The binder covers a mostly helical surface of a MerR family transcriptional regulator from Marixanthomonas, where a strip of leucines and methionines runs between charged side chains. The binder is a 68-residue minibinder that faces this strip with two helices and nearby loops. All structures and binding outcomes here are computational estimates, and none has been measured.

Target: MAHSKYIQVTTYCKQTKIDRDFVDALQQYGLIEVRTTQKEPCIAEDDITEIERMFRLHKELGINLEGIDTLNHLVKRMHDMEAELFKLKQRLKLYE

Starting binder: DDEEDEEIVVALFVPAFEKFKEELEKKGLKKDSKKILAKQLVSAYLDSAPGKSYDEEELVERLLEAIQ

Modelled complex:
């Protein structure tokens, strides 16, 4: 079954060596959702890639959560604009 | 060709860099040097673009040159 699964926050932090405080801060800032499953806080496996990306930005570049949120928004906009420019470039080649 | 696409990406970095600086100032966050901010922006872009094979250090250098 290809549905989302959950992993306990404590297990995730132990396996990845990501600080529990960082995961808690992401939740508090609203960047991820933590659900209580069987009386344990859990994260969706679909969020794991995003958590690890944000952890790399934080750990390697020293960016706080507000800066990470700002970067996430700007980067998404850059990807959207890049995709539109690429489409326009390909369309122009068709008319040459 | 890959160089033309990279030029497009570098051109998009310039306004994004200026907006990044503006947003950090609005939120009262401490502002780092241009080099540090450029690395932050480029690294975030590359982390969210797993299908791209750009050289991070090269992109940072090109961004810094473009914003001079």
């Amino acid at each position: 079954m290809a549905h989302s699964k959950y992993i306990q926050v404590t297990t995730y932090c132990k396996q990845t060596k990501i600080d529990r405080d960082f995961v808690d801060a992401l939740q508090q800032y609203g960047l991820i959702e933590v659900r209580t499953t069987q009386k344990e806080p859990c994260i969706a496996e679909d969020d794991i890639t995003e958590i690890e990306r944000m952890f790399r930005l934080h750990k390697e570049l020293g960016i706080n959560l507000e800066g990470i949120d700002t970067l996430n928004h700007l980067v998404k906009r850059m990807h959207d604009m890049e995709a539109e420019l690429f489409k326009l470039k390909q369309r122009l080649k068709l008319y040459e | 060709d890959d160089e033309e696409d990279e030029e497009i990406v570098v051109a998009l970095f310039v306004p994004a860099f200026e907006k990044f600086k503006e947003e950090l100032e609005k939120k009262g966050l401490k502002k780092d040097s241009k080099k540090i901010l450029a690395k932050q922006l480029v690294s975030a872009y590359l982390d969210s673009a797993p299908g791209k094979s750009y050289d991070e250090e090269e992109l940072v250098e090109r961004l810094l040159e473009a914003i001079q």

Each step makes swaps in the binder and is compared with the reference, the best design so far.

Problem: In helix 2, Q40 hydrogen-bonds to the backbone of target L61 and touches I63, while L41 rests on target L71. What do Q40I and L41Y do?

Solution: The pair is predicted to diminish binding, and no reliable pose emerges. Isoleucine cannot make that side-chain hydrogen bond, and tyrosine may fit leucine's place poorly.

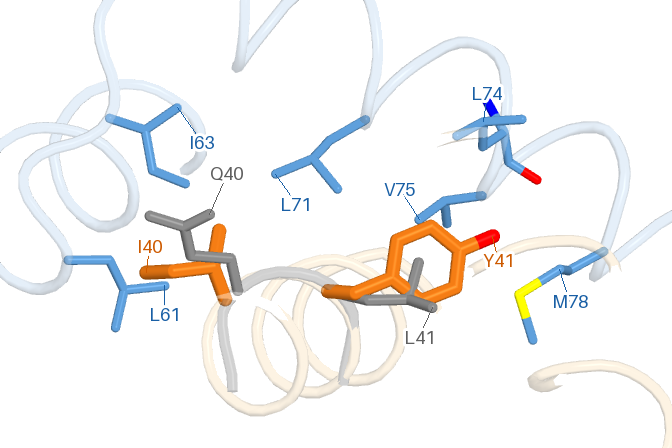
Q40I and L41Y overlaid on the reference pose near target L61, I63 and L71, with old side chains gray, new ones orange and target residues blue. Each close-up shows one of several predicted models, with close polar atoms joined by dashes; only those that persist from model to model count as bonds in the text.

Problem: A16 in helix 1 touches target M78, and loop residue K52 forms a salt bridge with target E82. How do A16M and K52R fare?

Solution: Predicted binding is essentially unchanged, so the reference stays. Methionine also reaches target L74, to no evident benefit, and arginine keeps the bridge.

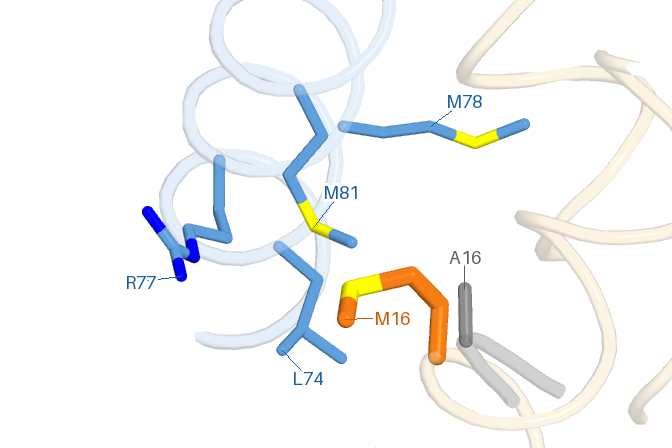
A16M near target L74 and M78.

Problem: F13 in helix 1 also leans on target M78. What if F13M accompanies A16M?

Solution: The variant scores about level and is not kept. M13 holds the contact, while M16 spans target L74, R77 and M78. This patch seems to accept varied nonpolar shapes.

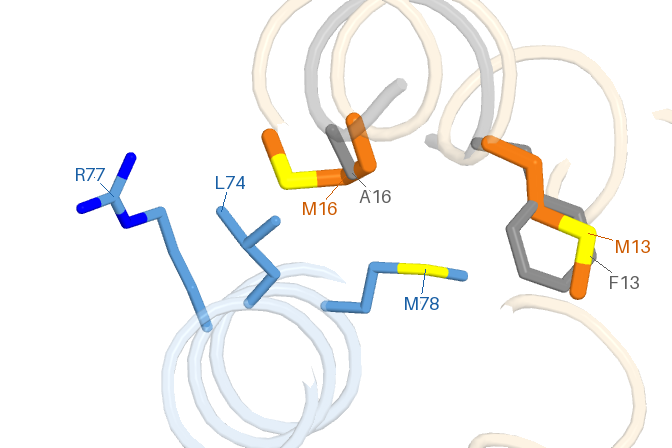
F13M and A16M beside target L74, R77 and M78.

Problem: In helix 1, K19 touches target L74, and F20 covers target T70, L71 and L74. Loop residue L29 meets target E66. What follows from K19I, F20Y and L29D?

Solution: Together they are predicted to boost binding and enter the reference. I19 and Y20 retain the old contacts, and D29 hydrogen-bonds to target N64, despite lying near the like-charged E66. Isoleucine plausibly suits a leucine neighbor better than lysine does, but no swap is isolated.

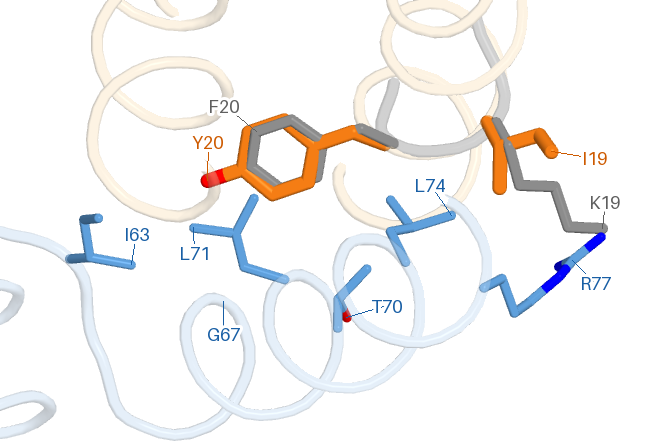
K19I and F20Y near target T70, L71 and L74.

Problem: F13 sits against target M78, and L41 against target L71. What is the effect of F13D with L41D?

Solution: The design scores far below the reference, without a dependable pose. Pressing carboxylates against nonpolar groups probably costs them water and offers nothing in return.

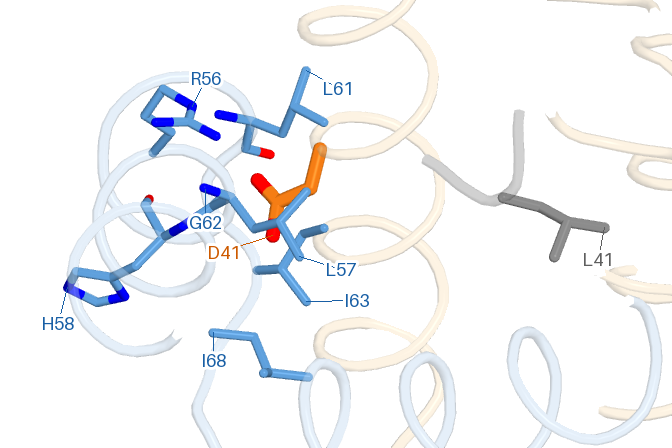
L41D overlaid on the reference pose, with target L57, L61 and I63.

Problem: In helix 2, K39 touches target L61 and D47 touches target R53, while K52 pairs with target E82. How do K39S, D47N and K52E compare?

Solution: They are predicted to diminish binding sharply, leaving the pose uncertain. Turning attraction to target E82 into repulsion is one likely cause, and serine's shorter reach another.

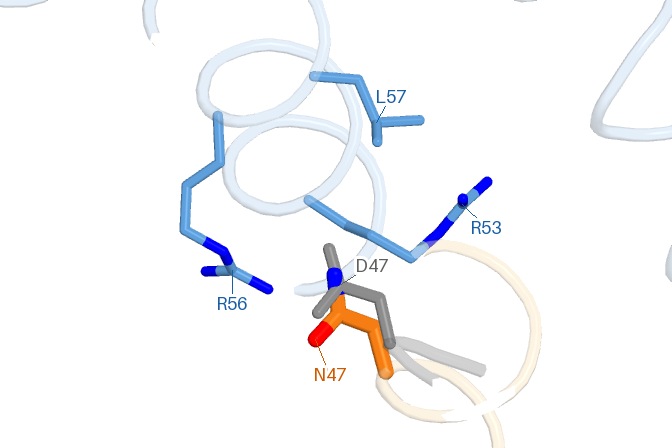
D47N overlaid on the reference pose near target R53 and R56.

Problem: In helix 1, E4 forms a salt bridge with target K89, and E23 lies against target T70. What comes of E4G and E23Q?

Solution: This variant scores below the reference, and its pose moves. G4 has no stable contact, Q23 only grazes target I63, and binder Y20 leaves target L74. Losing the bridge may loosen one end of the helix.

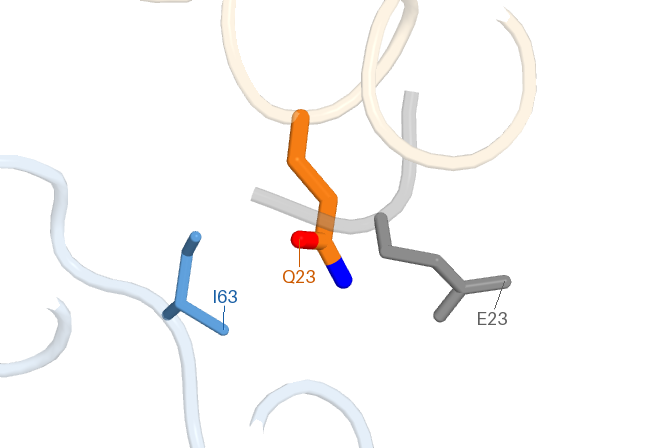
E23Q near target I63, with the old binder overlaid on the new pose.

Problem: L41 meets target L71, and A44 in helix 2 nestles against target L57 and L71. What about L41N with A44G?

Solution: Predicted binding falls steeply, and no convincing pose is found. Both swaps strip nonpolar surface from the leucine patch, and glycine may also destabilize the helix.

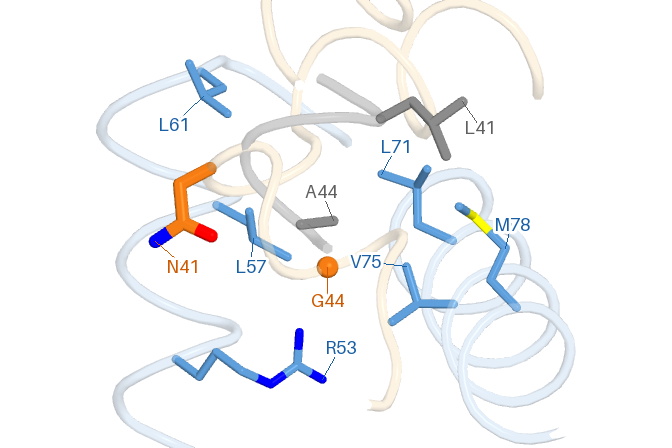
L41N and A44G overlaid on the reference pose near target L57 and L71.

Problem: D47 lies along target R53, and K52 bridges to target E82. Where do D47S and K52R lead?

Solution: The pair scores above the reference and replaces it. S47 adds a hydrogen bond to target R53, while R52 preserves the bridge. Since K52R changed little alongside A16M, serine is the likelier contributor, though it is never tested alone.

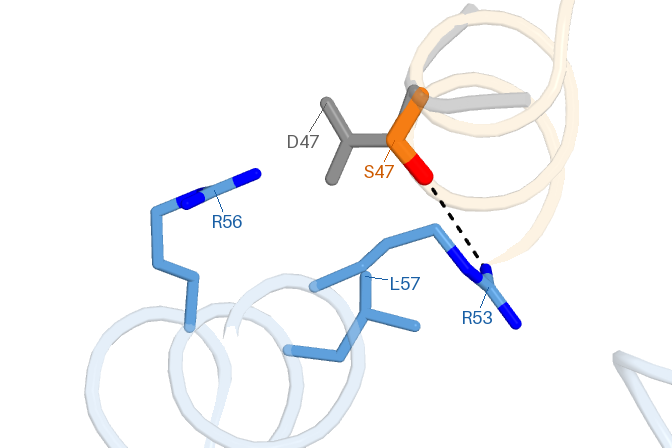
D47S beside target R53, R56 and L57.

Problem: K27 in helix 1 touches target E66 and hydrogen-bonds to T70. S43 in helix 2 brushes target L57 and L61, and loop residue A49 touches target H79. What do K27N, S43A and A49P bring?

Solution: They are predicted to diminish binding greatly. The binder shifts, N27 merely skims target L61 and G62, and neither A43 nor P49 holds a contact. Asparagine may be too short for lysine's role, and proline may distort the loop.

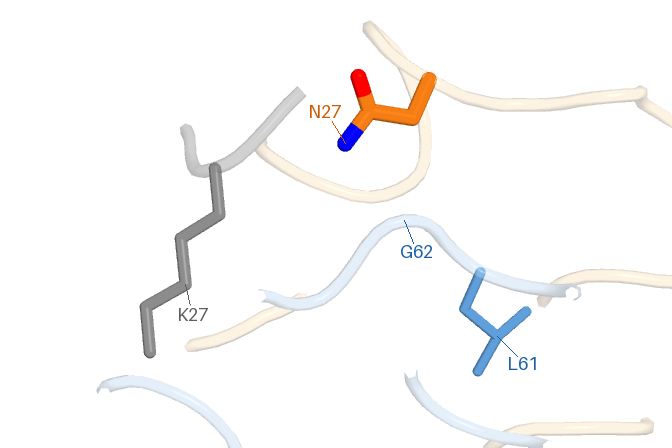
K27N near target L61 and G62, with the old binder overlaid on the new pose.

Problem: V9 in helix 1 grazes target E82, and A44 faces target L57 and L71. How does V9R with A44D turn out?

Solution: It scores well below the reference, with no trustworthy pose. Arginine could in principle pair with target E82, but aspartate between two leucines probably outweighs any gain.

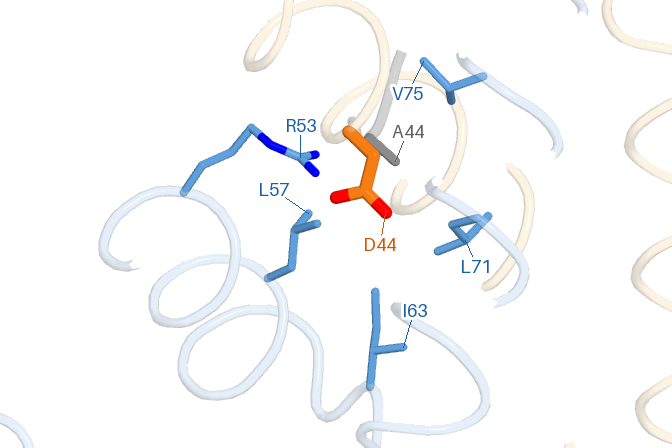
A44D overlaid on the reference pose near target L57 and L71.

Problem: A16 touches target M78. In the loop after helix 2, P50 has no regular partner and Y54 brushes target E82. What happens with A16M, P50K and Y54L?

Solution: Predicted binding drops heavily. In a shifted pose, M16 meets target L71, L74, V75 and M78, but binder Y20 loses target T70 and L74. Neither loop swap makes a lasting contact. A16M was tolerated earlier, so the loop changes are suspects, though their contacts do not explain the drop.

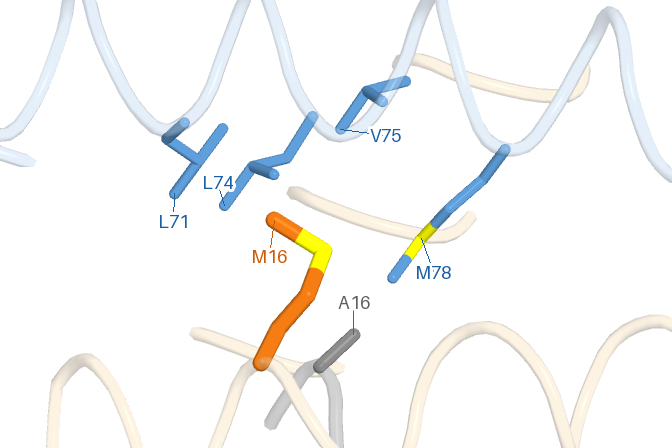
A16M near target L71, L74, V75 and M78, with the old binder overlaid on the new pose.

Problem: F13 and A16 share target M78, K27 contacts target E66 and T70, and P50 lacks a partner. What results from F13M, A16M, K27R and P50K?

Solution: This set is predicted to boost binding and becomes the reference. Both methionines touch target M78, with M16 also reaching L74 and R77. R27 forms a salt bridge with target E66, and K50 meets target H79. The backbone of binder A44 gains a hydrogen bond to target R53, while binder R52 loses its bridge. The methionine pair was neutral earlier, so K27R or P50K may matter more.

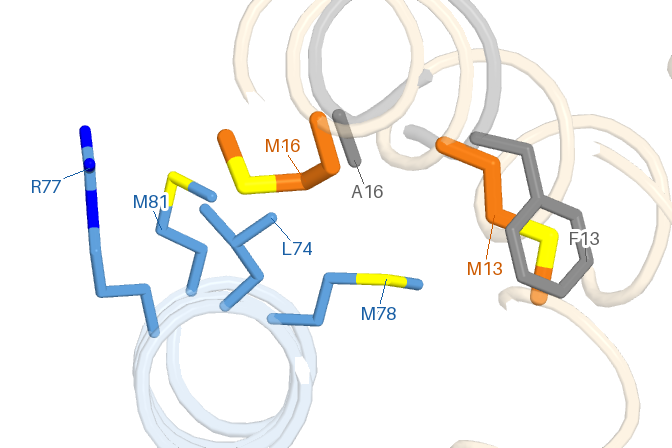
F13M and A16M near target L74, R77, M78 and M81.

Problem: I8 in helix 1 rests on target F86, D29 now only grazes target N64, L41 touches target L71, and S47 hydrogen-bonds to target R53. What do I8P, D29T, L41I and S47Y yield?

Solution: The variant scores far below the reference. P8 loses its contact, T29 still grazes target N64, and I41 scarcely reaches target L71. Y47 spreads over target R53, R56 and L57, bonding to E60 instead. Proline may disrupt helix 1, consistent with binder E4 losing its bridge to target K89.

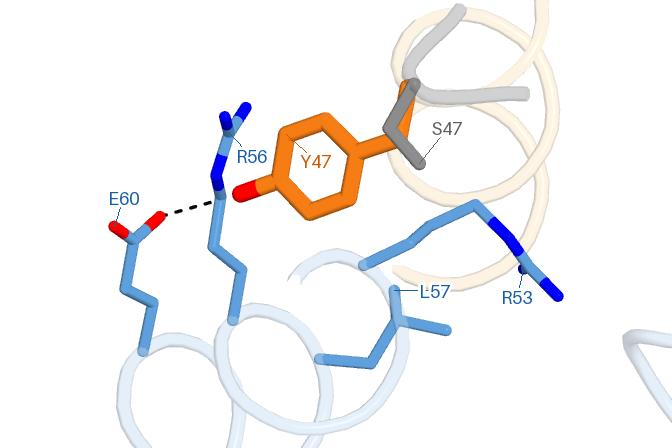
S47Y beside target R53, R56, L57 and E60.

Problem: Y20 covers target T70, L71 and L74, S43 skims target L57 and L61, and S47 bonds to target R53. Loop residue G51 has no steady partner. How do Y20D, S43L, S47D and G51E perform?

Solution: A large loss of binding is predicted. Of the ring's target contacts, D20 keeps only L74. L43 meets target L61, D47 bridges to target R56, and E51 remains unpaired. The new contacts probably cannot offset exchanging a broad ring for a small charge.

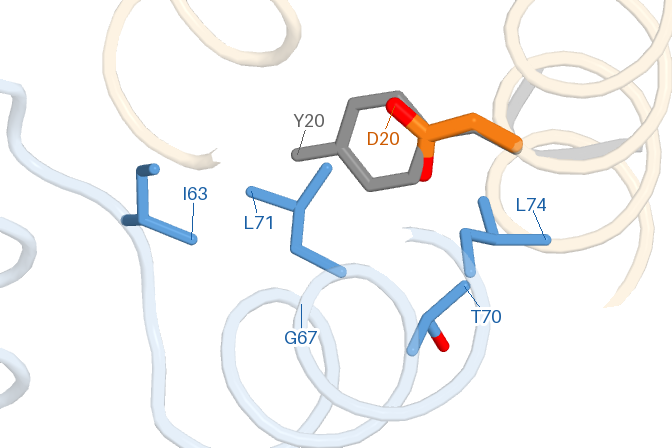
Y20D near target T70, L71 and L74.

Problem: M13 touches target M78, R27 pairs with target E66, and S47 bonds to target R53. What is the outcome of M13I, R27Q and S47H?

Solution: The combination scores much below the reference. I13 and Q27 keep their neighbors, but the salt bridge disappears. H47 bonds to target R56 instead, and binder A44 loses its backbone bond to target R53. These lost polar links may account for the decline.

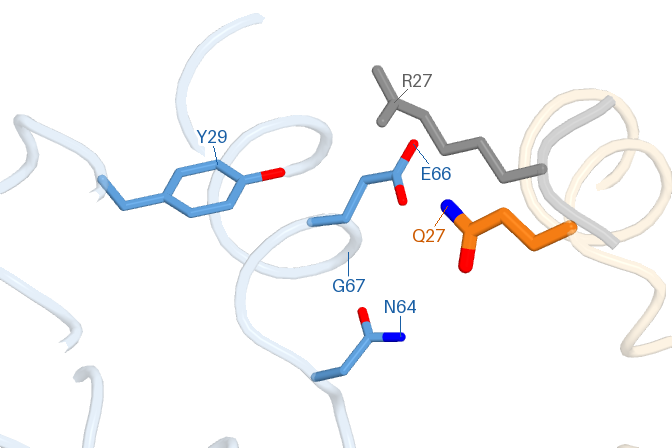
R27Q near target N64, E66 and G67.

The best design carries F13M, A16M, K19I, F20Y, K27R, L29D, D47S, P50K and K52R. It scores far above the start, with a confidently predicted interface.

Final binder: DDEEDEEIVVALMVPMFEIYKEELEKRGDKKDSKKILAKQLVSAYLSSAKGRSYDEEELVERLLEAIQ

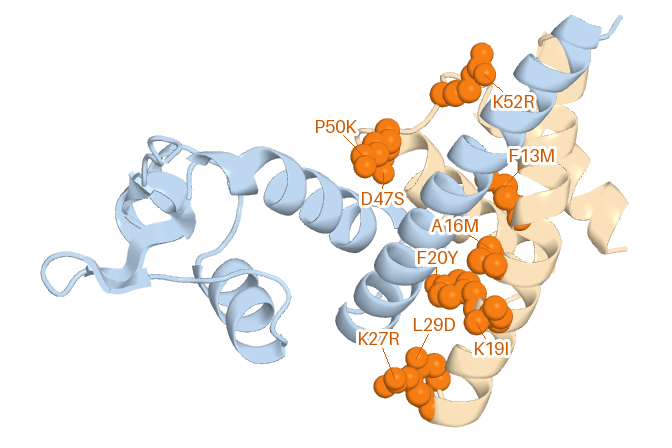
The final complex, with the target pale blue, the binder pale orange and side chains that differ from the start as orange spheres.

The predictions favor a nonpolar center with polar links at its edges, though grouped swaps leave individual contributions uncertain. At the center, binder L41 and A44 meet target L71, and an aromatic ring at binder position 20 covers target T70, L71 and L74. Nonpolar residues at binder positions 12, 13, 16 and 19 continue along the target from L74 to L85, and binder Y45 covers target M78 and H79 while bonding to E82.

At the edges, the predictions favor acidic binder residues 4 and 5 near target K89, arginine at binder position 27 near target E66, and a small serine at binder position 47 beside target R53. They disfavor designs with aspartate in the nonpolar center, replacements for binder L41, reversed charge at binder position 52, or glycine or proline introduced into the helices.